User: The target is a hemolysin-type calcium-binding repeat-containing protein from Streptomyces. Where does this 71-residue minibinder sit on it?

Target: MKIVSTLLKRAAGPVLVAGLVVTSSATPAAAAQPPGSTAFRIFGGLVGLQARTGVNNVVTASTSTGRLILTDTTGIAIGPGCTRVDANTADCGSAATVTRLAVQLGDGNDSFDGSTANVSTTADAGTGTDSVKTNGRSDTVGVEDNTGGDTVDCGGGTDTVFADSGDTITNCERRF

Starting binder: QGTYILYSGPGVTIRARVRRISKNTTEAELTLRRGKKIYRDIYRFPRSNRRTQRRILRRVFPKFIAKVAAA

Structure prediction before any mutation:
């Protein structure tokens, strides 16, 4: 039961207040709210981001100093193969060895900006009204959710998009 | 019924085997094979044509690799 574990011990863990030392589990506030997504990297080159149900995620993917960096303003949990930079930022390792970034945004009204990631990306926006930007690699974007209102900018490269008639699609070479 | 190749990379393959298991239900068995390790999961959805199956499989692919990553 996730809810119970978030309230286990407010004071059991370390307390950072100067002059007060308690074993503190005090963080139900530890944004005991589950992160809005999880980032992971498996088998060398498969990087993924999986959004949590019920969240309007705001996700970026970028290549910074040769590392693939994933952010989510709703919080990001760190799965295997990635390391934490902060509550909203994951370092998923060398971008040069990524073979695919797979992003699932789930429900909610989401945004994904991978325009600076420089890695081949497969993004599925799921349901809701979503905004997706990809990069100059060959990417695949799915926004077909039986509702219009999604926006996709595929950027450069040779990209494939799957969309509904009410969606706004720009800079995508192959639309289905 | 049919088989889809979802990913093929160095030492890793991911496939979906899709079959109808009842009048109204289709089952996709996703298998990730890495060397001798095998990861499987099953996704069920309404009976659907091949185009719709491809749409659904694209949607479940990130979920499947997330489950493999968590295992």
């Amino acid at each position: 039961m996730k809810i119970v574990s978030t309230l286990l011990k407010r004071a059991a863990g370390p307390v950072l207040v100067a002059g007060l030392v308690v074993t503190s589990s005090a963080t139900p506030a530890a944004a005991a709210q589950p992160p809005g997504s999880t980032a992971f990297r498996i088998f060398g080159g498969l990087v993924g981001l999986q959004a949590r149900t019920g969240v309007n995620n705001v996700v970026t993917a970028s290549t910074s100093t040769g590392r693939l960096i994933l952010t989510d303003t709703t919080g990001i949990a760190i799965g295997p193969g990635c390391t934490r930079v902060d509550a909203n930022t994951a370092d998923c390792g060398s971008a040069a060895t990524v073979t695919r970034l797979a992003v699932q945004l789930g429900d909610g009204n989401d945004s994904f900006d991978g325009s600076t990631a420089n890695v081949s990306t497969t993004a599925d926006a799921g349901t809701g009204t979503d905004s997706v930007k990809t990069n100059g690699r060959s990417d695949t974007v799915g926004v077909e959710d039986n509702t219009g209102g999604d926006t996709v900018d595929c950027g450069g490269g040779t990209d494939t998009v799957f969309a509904d008639s009410g969606d706004t699609i720009t800079n995508c070479e192959r639309r289905f | 019924q049919g088989t889809y190749i979802l990913y093929s990379g160095p030492g890793v393959t991911i496939r979906a085997r899709v079959r109808r298991i009842s009048k109204n239900t289709t089952e996709a068995e996703l298998t990730l094979r890495r060397g001798k390790k095998i990861y499987r999961d099953i996704y069920r959805f309404p009976r659907s044509n091949r185009r719709t199956q491809r749409r659904i499989l694209r949607r479940v692919f990130p979920k499947f690799i997330a489950k493999v990553a968590a295992a």

Model: On a site made mostly of strands. The binder's helix runs from the target's acidic Asp124 and Glu144, past Ala102 and Gln104, to hydrophobic Phe40. Its strands meet the target's Phe43, Leu46, Thr99 and Arg100. All structures and binding effects here are computed, not measured.

User: What happens with binder valine 12 to lysine and alanine 69 to lysine?

Model: The modelled interface deteriorates sharply, so the start remains the current lead. Val12 touched target Phe43, and Ala69 met target Phe40 and Pro80. Charges probably suit these nonpolar spots poorly, but the variant cannot be placed reliably.

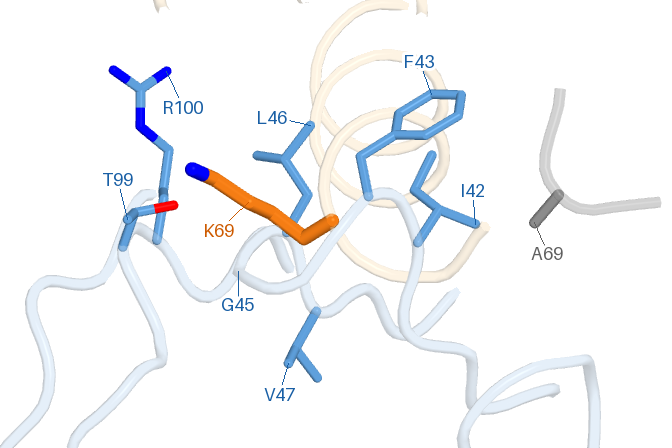
Alanine 69 to lysine, overlaid on the earlier pose with target Ile42, Phe43 and Leu46, with the old side chain gray, the new orange and target residues blue. The close-ups each come from a single predicted structure, whose polar contacts are dashed; the text goes by what most predictions agree on, which may be fewer bonds.

User: And leucine 32 to lysine with arginine 34 to leucine?

Model: This variant is far inferior by the score and is dropped. Both original strand residues lay against target Phe43. Losing leucine's hydrophobic cover may hurt, though no dependable binding arrangement emerges to check that.

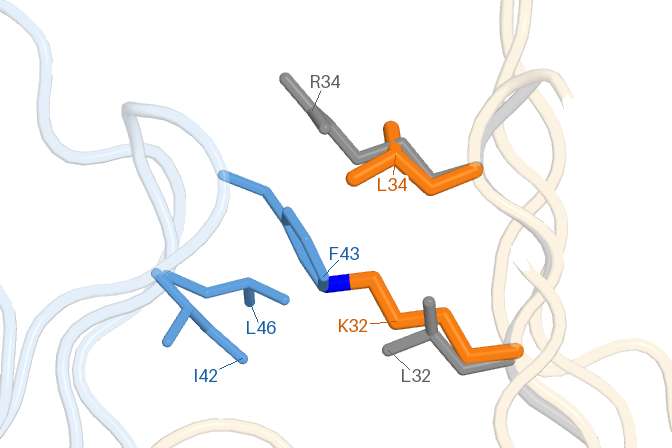
Leucine 32 to lysine and arginine 34 to leucine, overlaid on the earlier pose with target Ile42, Phe43 and Leu46.

User: What about tyrosine 39 to glutamate and alanine 66 to serine?

Model: The score is about level, and neither swap is kept. Glu39 gives up tyrosine's contact with target Phe43, while Ser66 leaves target Phe40 and only grazes Gln50. Binder Tyr7 now reaches Phe43, perhaps compensating.

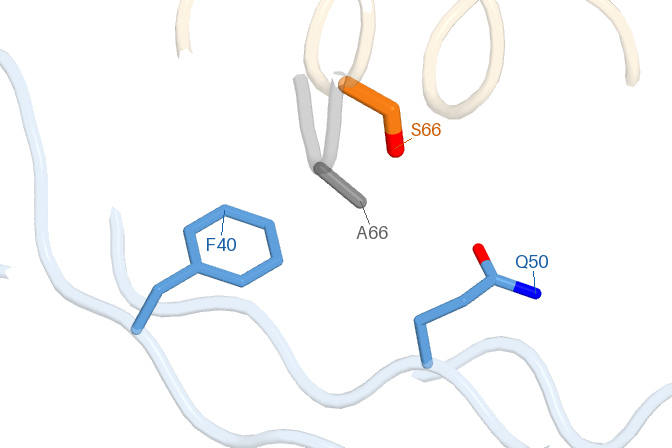
Alanine 66 to serine, with target Phe40 and Gln50.

User: How do arginine 59 to glutamine and isoleucine 65 to leucine fare?

Model: The modelled interface improves greatly, making this the current lead. On the helix, Gln59 replaces arginine's salt bridge to target Asp124 with a hydrogen bond, and Leu65 touches target Ile42 as well as Phe40. The binder shifts, bringing its Arg58 against Asp124 and its Arg51 to the backbone of target Ala163. The helix may sit better, but neither swap alone can take the credit.

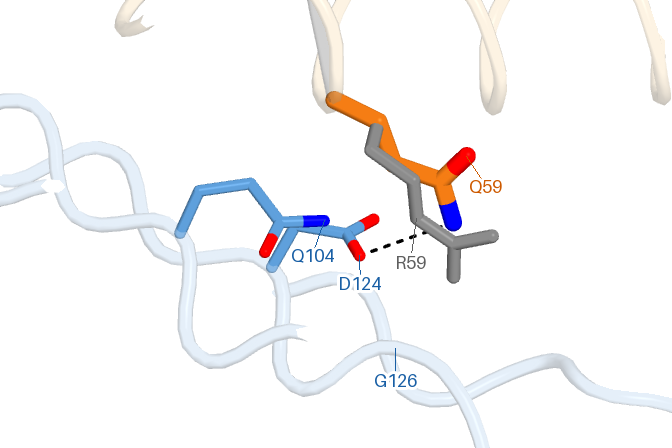
Arginine 59 to glutamine, with the old binder overlaid on the new pose beside target Gln104 and Asp124.

User: What does arginine 34 to tyrosine do?

Model: It is inferior by the score, so arginine stays. Either side chain meets target Phe43. The cost may lie elsewhere, as binder Arg51 loses its bond to target Ala163 and binder Val68 leaves target Ile42.

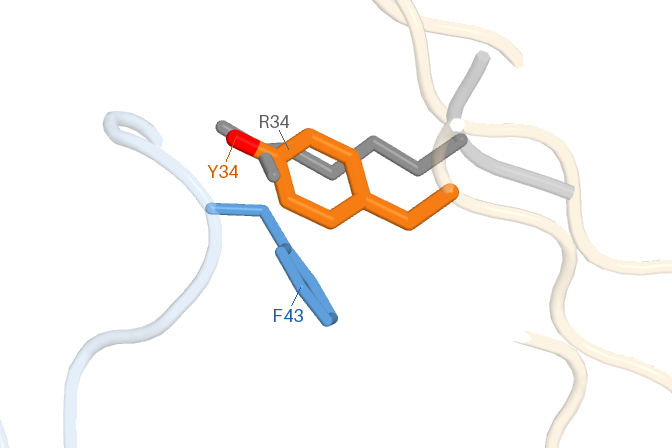
Arginine 34 to tyrosine, with target Phe43.

User: And proline 62 to leucine?

Model: The modelled interface improves, and this becomes the current lead. Leu62 keeps proline's contacts with target Ala102 and Gln104 and adds Asp124, while binder Leu65 gains target Leu46. Leucine plausibly fills more space and, unlike proline, can donate a backbone hydrogen bond within the helix.

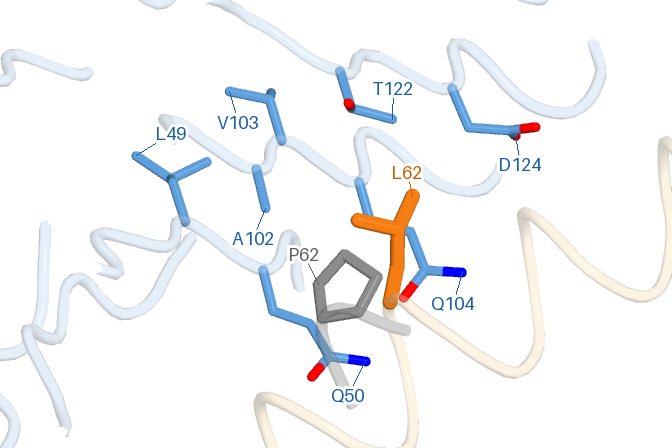
Proline 62 to leucine, with target Ala102, Gln104 and Asp124.

User: What comes of lysine 63 to histidine and alanine 66 to leucine?

Model: By the score the pair is far inferior, and it is discarded. Position 63 makes only glancing contact either way. Leu66 meets target Phe40 and Gln50 as alanine did, but the binder moves, separating its Tyr39 from target Phe43 and its Arg55 from target Glu144. Extra bulk at 66 may displace the helix.

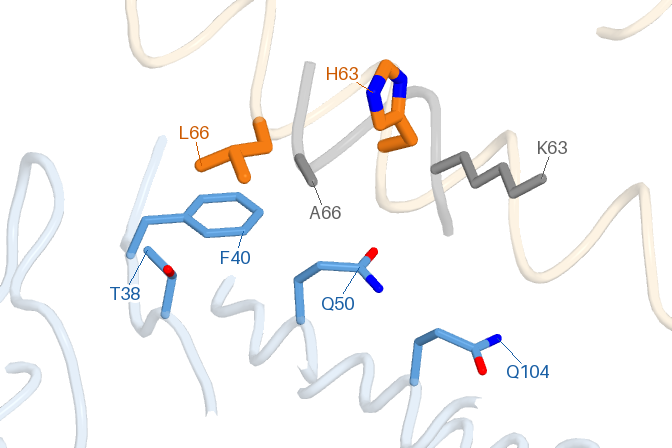
Lysine 63 to histidine and alanine 66 to leucine, with target Phe40, Gln50 and Gln104.

User: How about threonine 26 to serine with arginine 58 to phenylalanine?

Model: The modelled interface deteriorates markedly, and the current lead stands. Neither residue at 26 holds a target contact. Phe58 spreads across target Thr122, Asp124, Thr140 and Phe162 but forfeits salt bridges to Asp124 and Glu144. The binder shifts, and its Tyr39 and Arg51 lose contacts, so the rigid ring may fit at the expense of other regions.

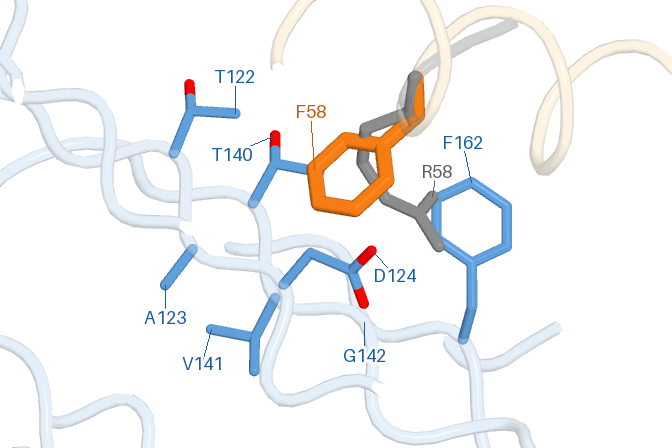
Arginine 58 to phenylalanine, with the old binder overlaid on the new pose beside target Thr122, Asp124, Thr140 and Phe162.

User: And arginine 51 to glutamine, phenylalanine 61 to leucine and alanine 66 to proline?

Model: This variant is far inferior by the score and is set aside. Gln51 trades bonds to target Ala163 and Asp164 for contact with Phe176. Position 61 still just brushes target Arg100. Pro66 retains target Phe40 and Gln50 but could distort the helix.

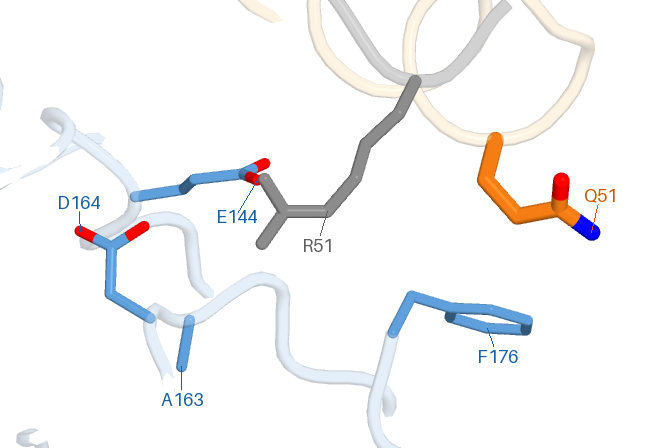
Arginine 51 to glutamine, with target Ala163, Asp164 and Phe176.

User: What about arginine 34 to leucine with glutamine 59 to asparagine?

Model: The modelled interface deteriorates greatly, so neither is kept. Leu34 still touches target Phe43. Asn59 keeps the hydrogen bond to target Asp124 but loses the close fit against it and the backbone bond to target Gln104. Asparagine may be too short, though either swap could be responsible.

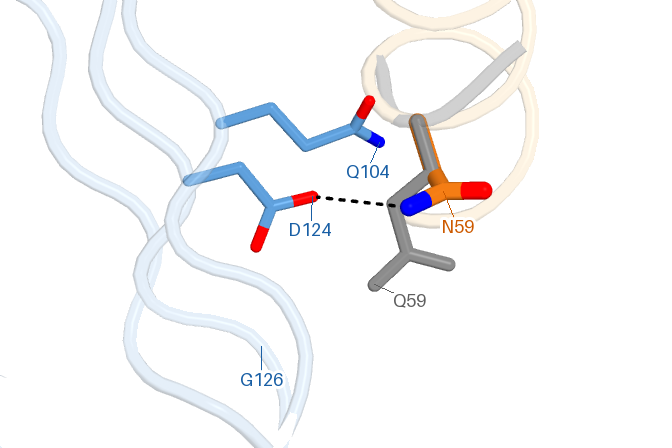
Glutamine 59 to asparagine, with target Gln104 and Asp124.

User: How do tyrosine 7 to arginine and phenylalanine 61 to tyrosine compare?

Model: They are far inferior by the score and are dropped. Tyr7 rested against target Leu46, Thr99 and Arg100, hydrogen bonding to Thr99. Arg7 holds none of these, perhaps repelled by Arg100. Position 61 remains marginal, making the lost tyrosine the likelier cause.

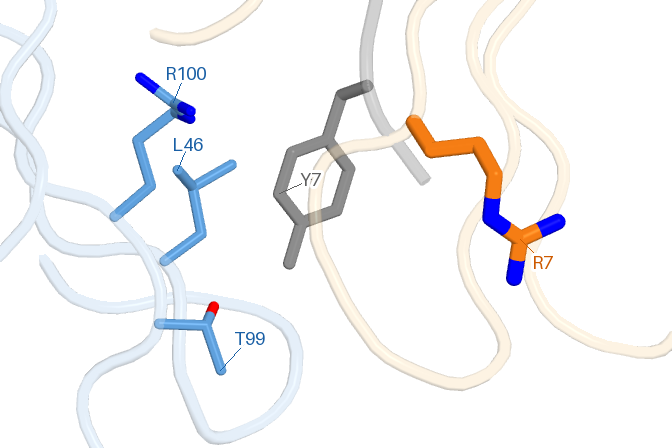
Tyrosine 7 to arginine, with target Leu46, Thr99 and Arg100.

User: And arginine 34 to tyrosine, arginine 55 to histidine and arginine 58 to leucine?

Model: This variant is superior by the score, and all three swaps enter the current lead. Where Arg55 touched only target Glu144, His55 adds Gly142, Phe162 and a hydrogen bond to Asp124. Leu58 gives up arginine's salt bridges and nestles against target Thr122, Asp124, Thr140 and Phe162. Tyr34 still meets target Phe43 and was unfavorable alone, so the helix swaps probably supply the gain.

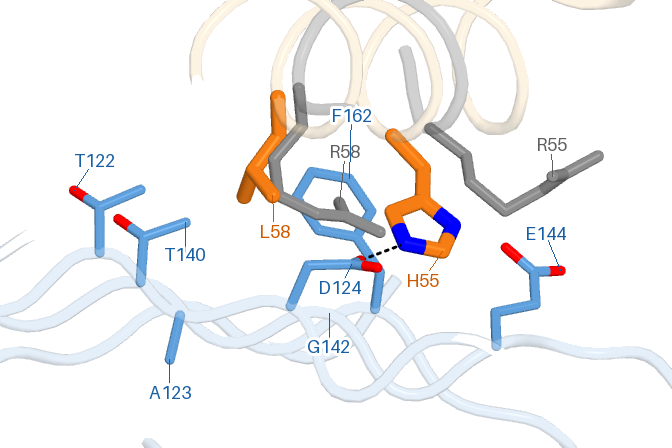
Arginine 55 to histidine and arginine 58 to leucine, with target Thr122, Asp124, Glu144 and Phe162.

User: What follows from proline 10 to leucine, arginine 51 to lysine and alanine 66 to glutamate?

Model: The modelled interface deteriorates severely, and none is kept. Pro10, in a loop, skimmed target Thr99, Arg51 met target Phe176, and Ala66 met target Phe40 and Gln50. A charge beside Phe40 may be costly, but without a trustworthy placement the new contacts are unknown.

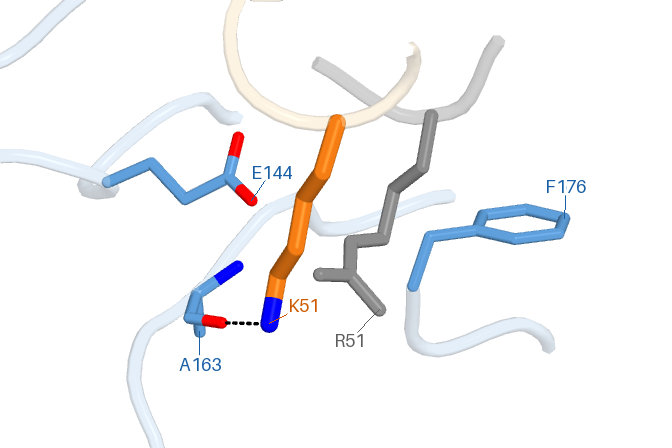
Arginine 51 to lysine, with target Glu144, Ala163 and Phe176.

User: What about tyrosine 4 to arginine, serine 48 to valine and arginine 51 to lysine?

Model: The score is essentially unchanged, and the current lead stays. Positions 4 and 48 have no lasting target contact before or after. Lys51 meets target Phe176 as arginine did, suggesting that this swap was not the previous variant's main problem.

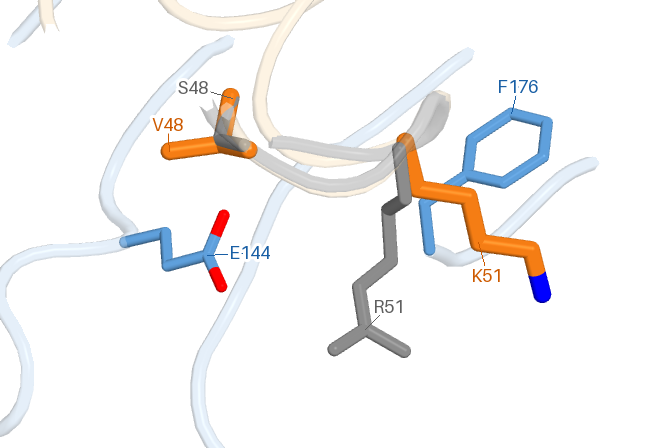
Arginine 51 to lysine and serine 48 to valine, with target Glu144 and Phe176.

User: And leucine 65 to isoleucine?

Model: The modelled interface holds about steady, and leucine is retained. Both isomers touch target Phe40 and Leu46. This hints that binder Gln59 mattered more in the earlier pair, although the surroundings have since changed.

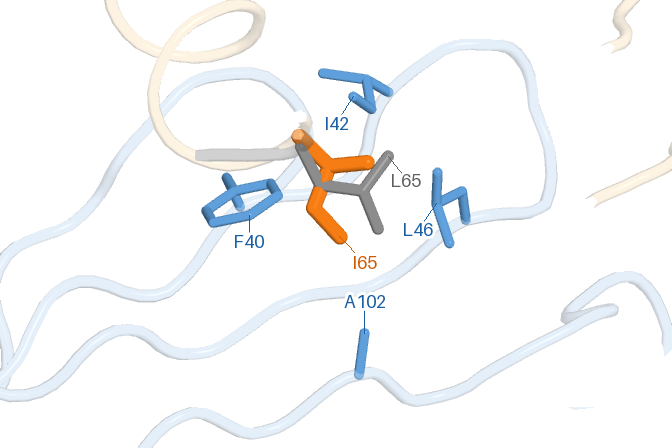
Leucine 65 to isoleucine, with target Phe40, Ile42 and Leu46.

User: Which design is best overall?

Model: The one carrying Tyr34, His55, Leu58, Gln59, Leu62 and Leu65. It is far superior to the start by the score, and its interface is predicted with confidence.

Final binder: QGTYILYSGPGVTIRARVRRISKNTTEAELTLRYGKKIYRDIYRFPRSNRRTQRHILLQVFLKFLAKVAAA

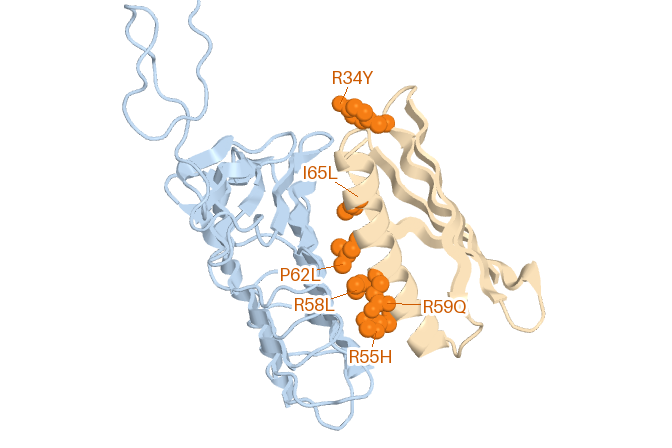
The final complex, with the target pale blue, the binder pale orange and side chains that differ from the start as orange spheres.

User: What does this target want from a binder?

Model: The predictions favor a helix with His55 and Gln59 hydrogen bonding to target Asp124, and leucines at 58 and 62 covering the neighboring strands. Despite the site's acidic residues, this arrangement outranks the arginine-rich one. Beside target Phe40, they favor leucine or isoleucine at binder position 65 and small residues at 66 and 69.

On the binder's strands, they favor keeping Tyr7 against target Leu46, Thr99 and Arg100, and nonpolar Val12 and Leu32 against target Phe43.

The likely things to avoid, inferred from combined swaps, are positive charges at binder positions 7, 12, 32 and 69, phenylalanine at 58, asparagine at 59, and leucine, proline or glutamate at 66.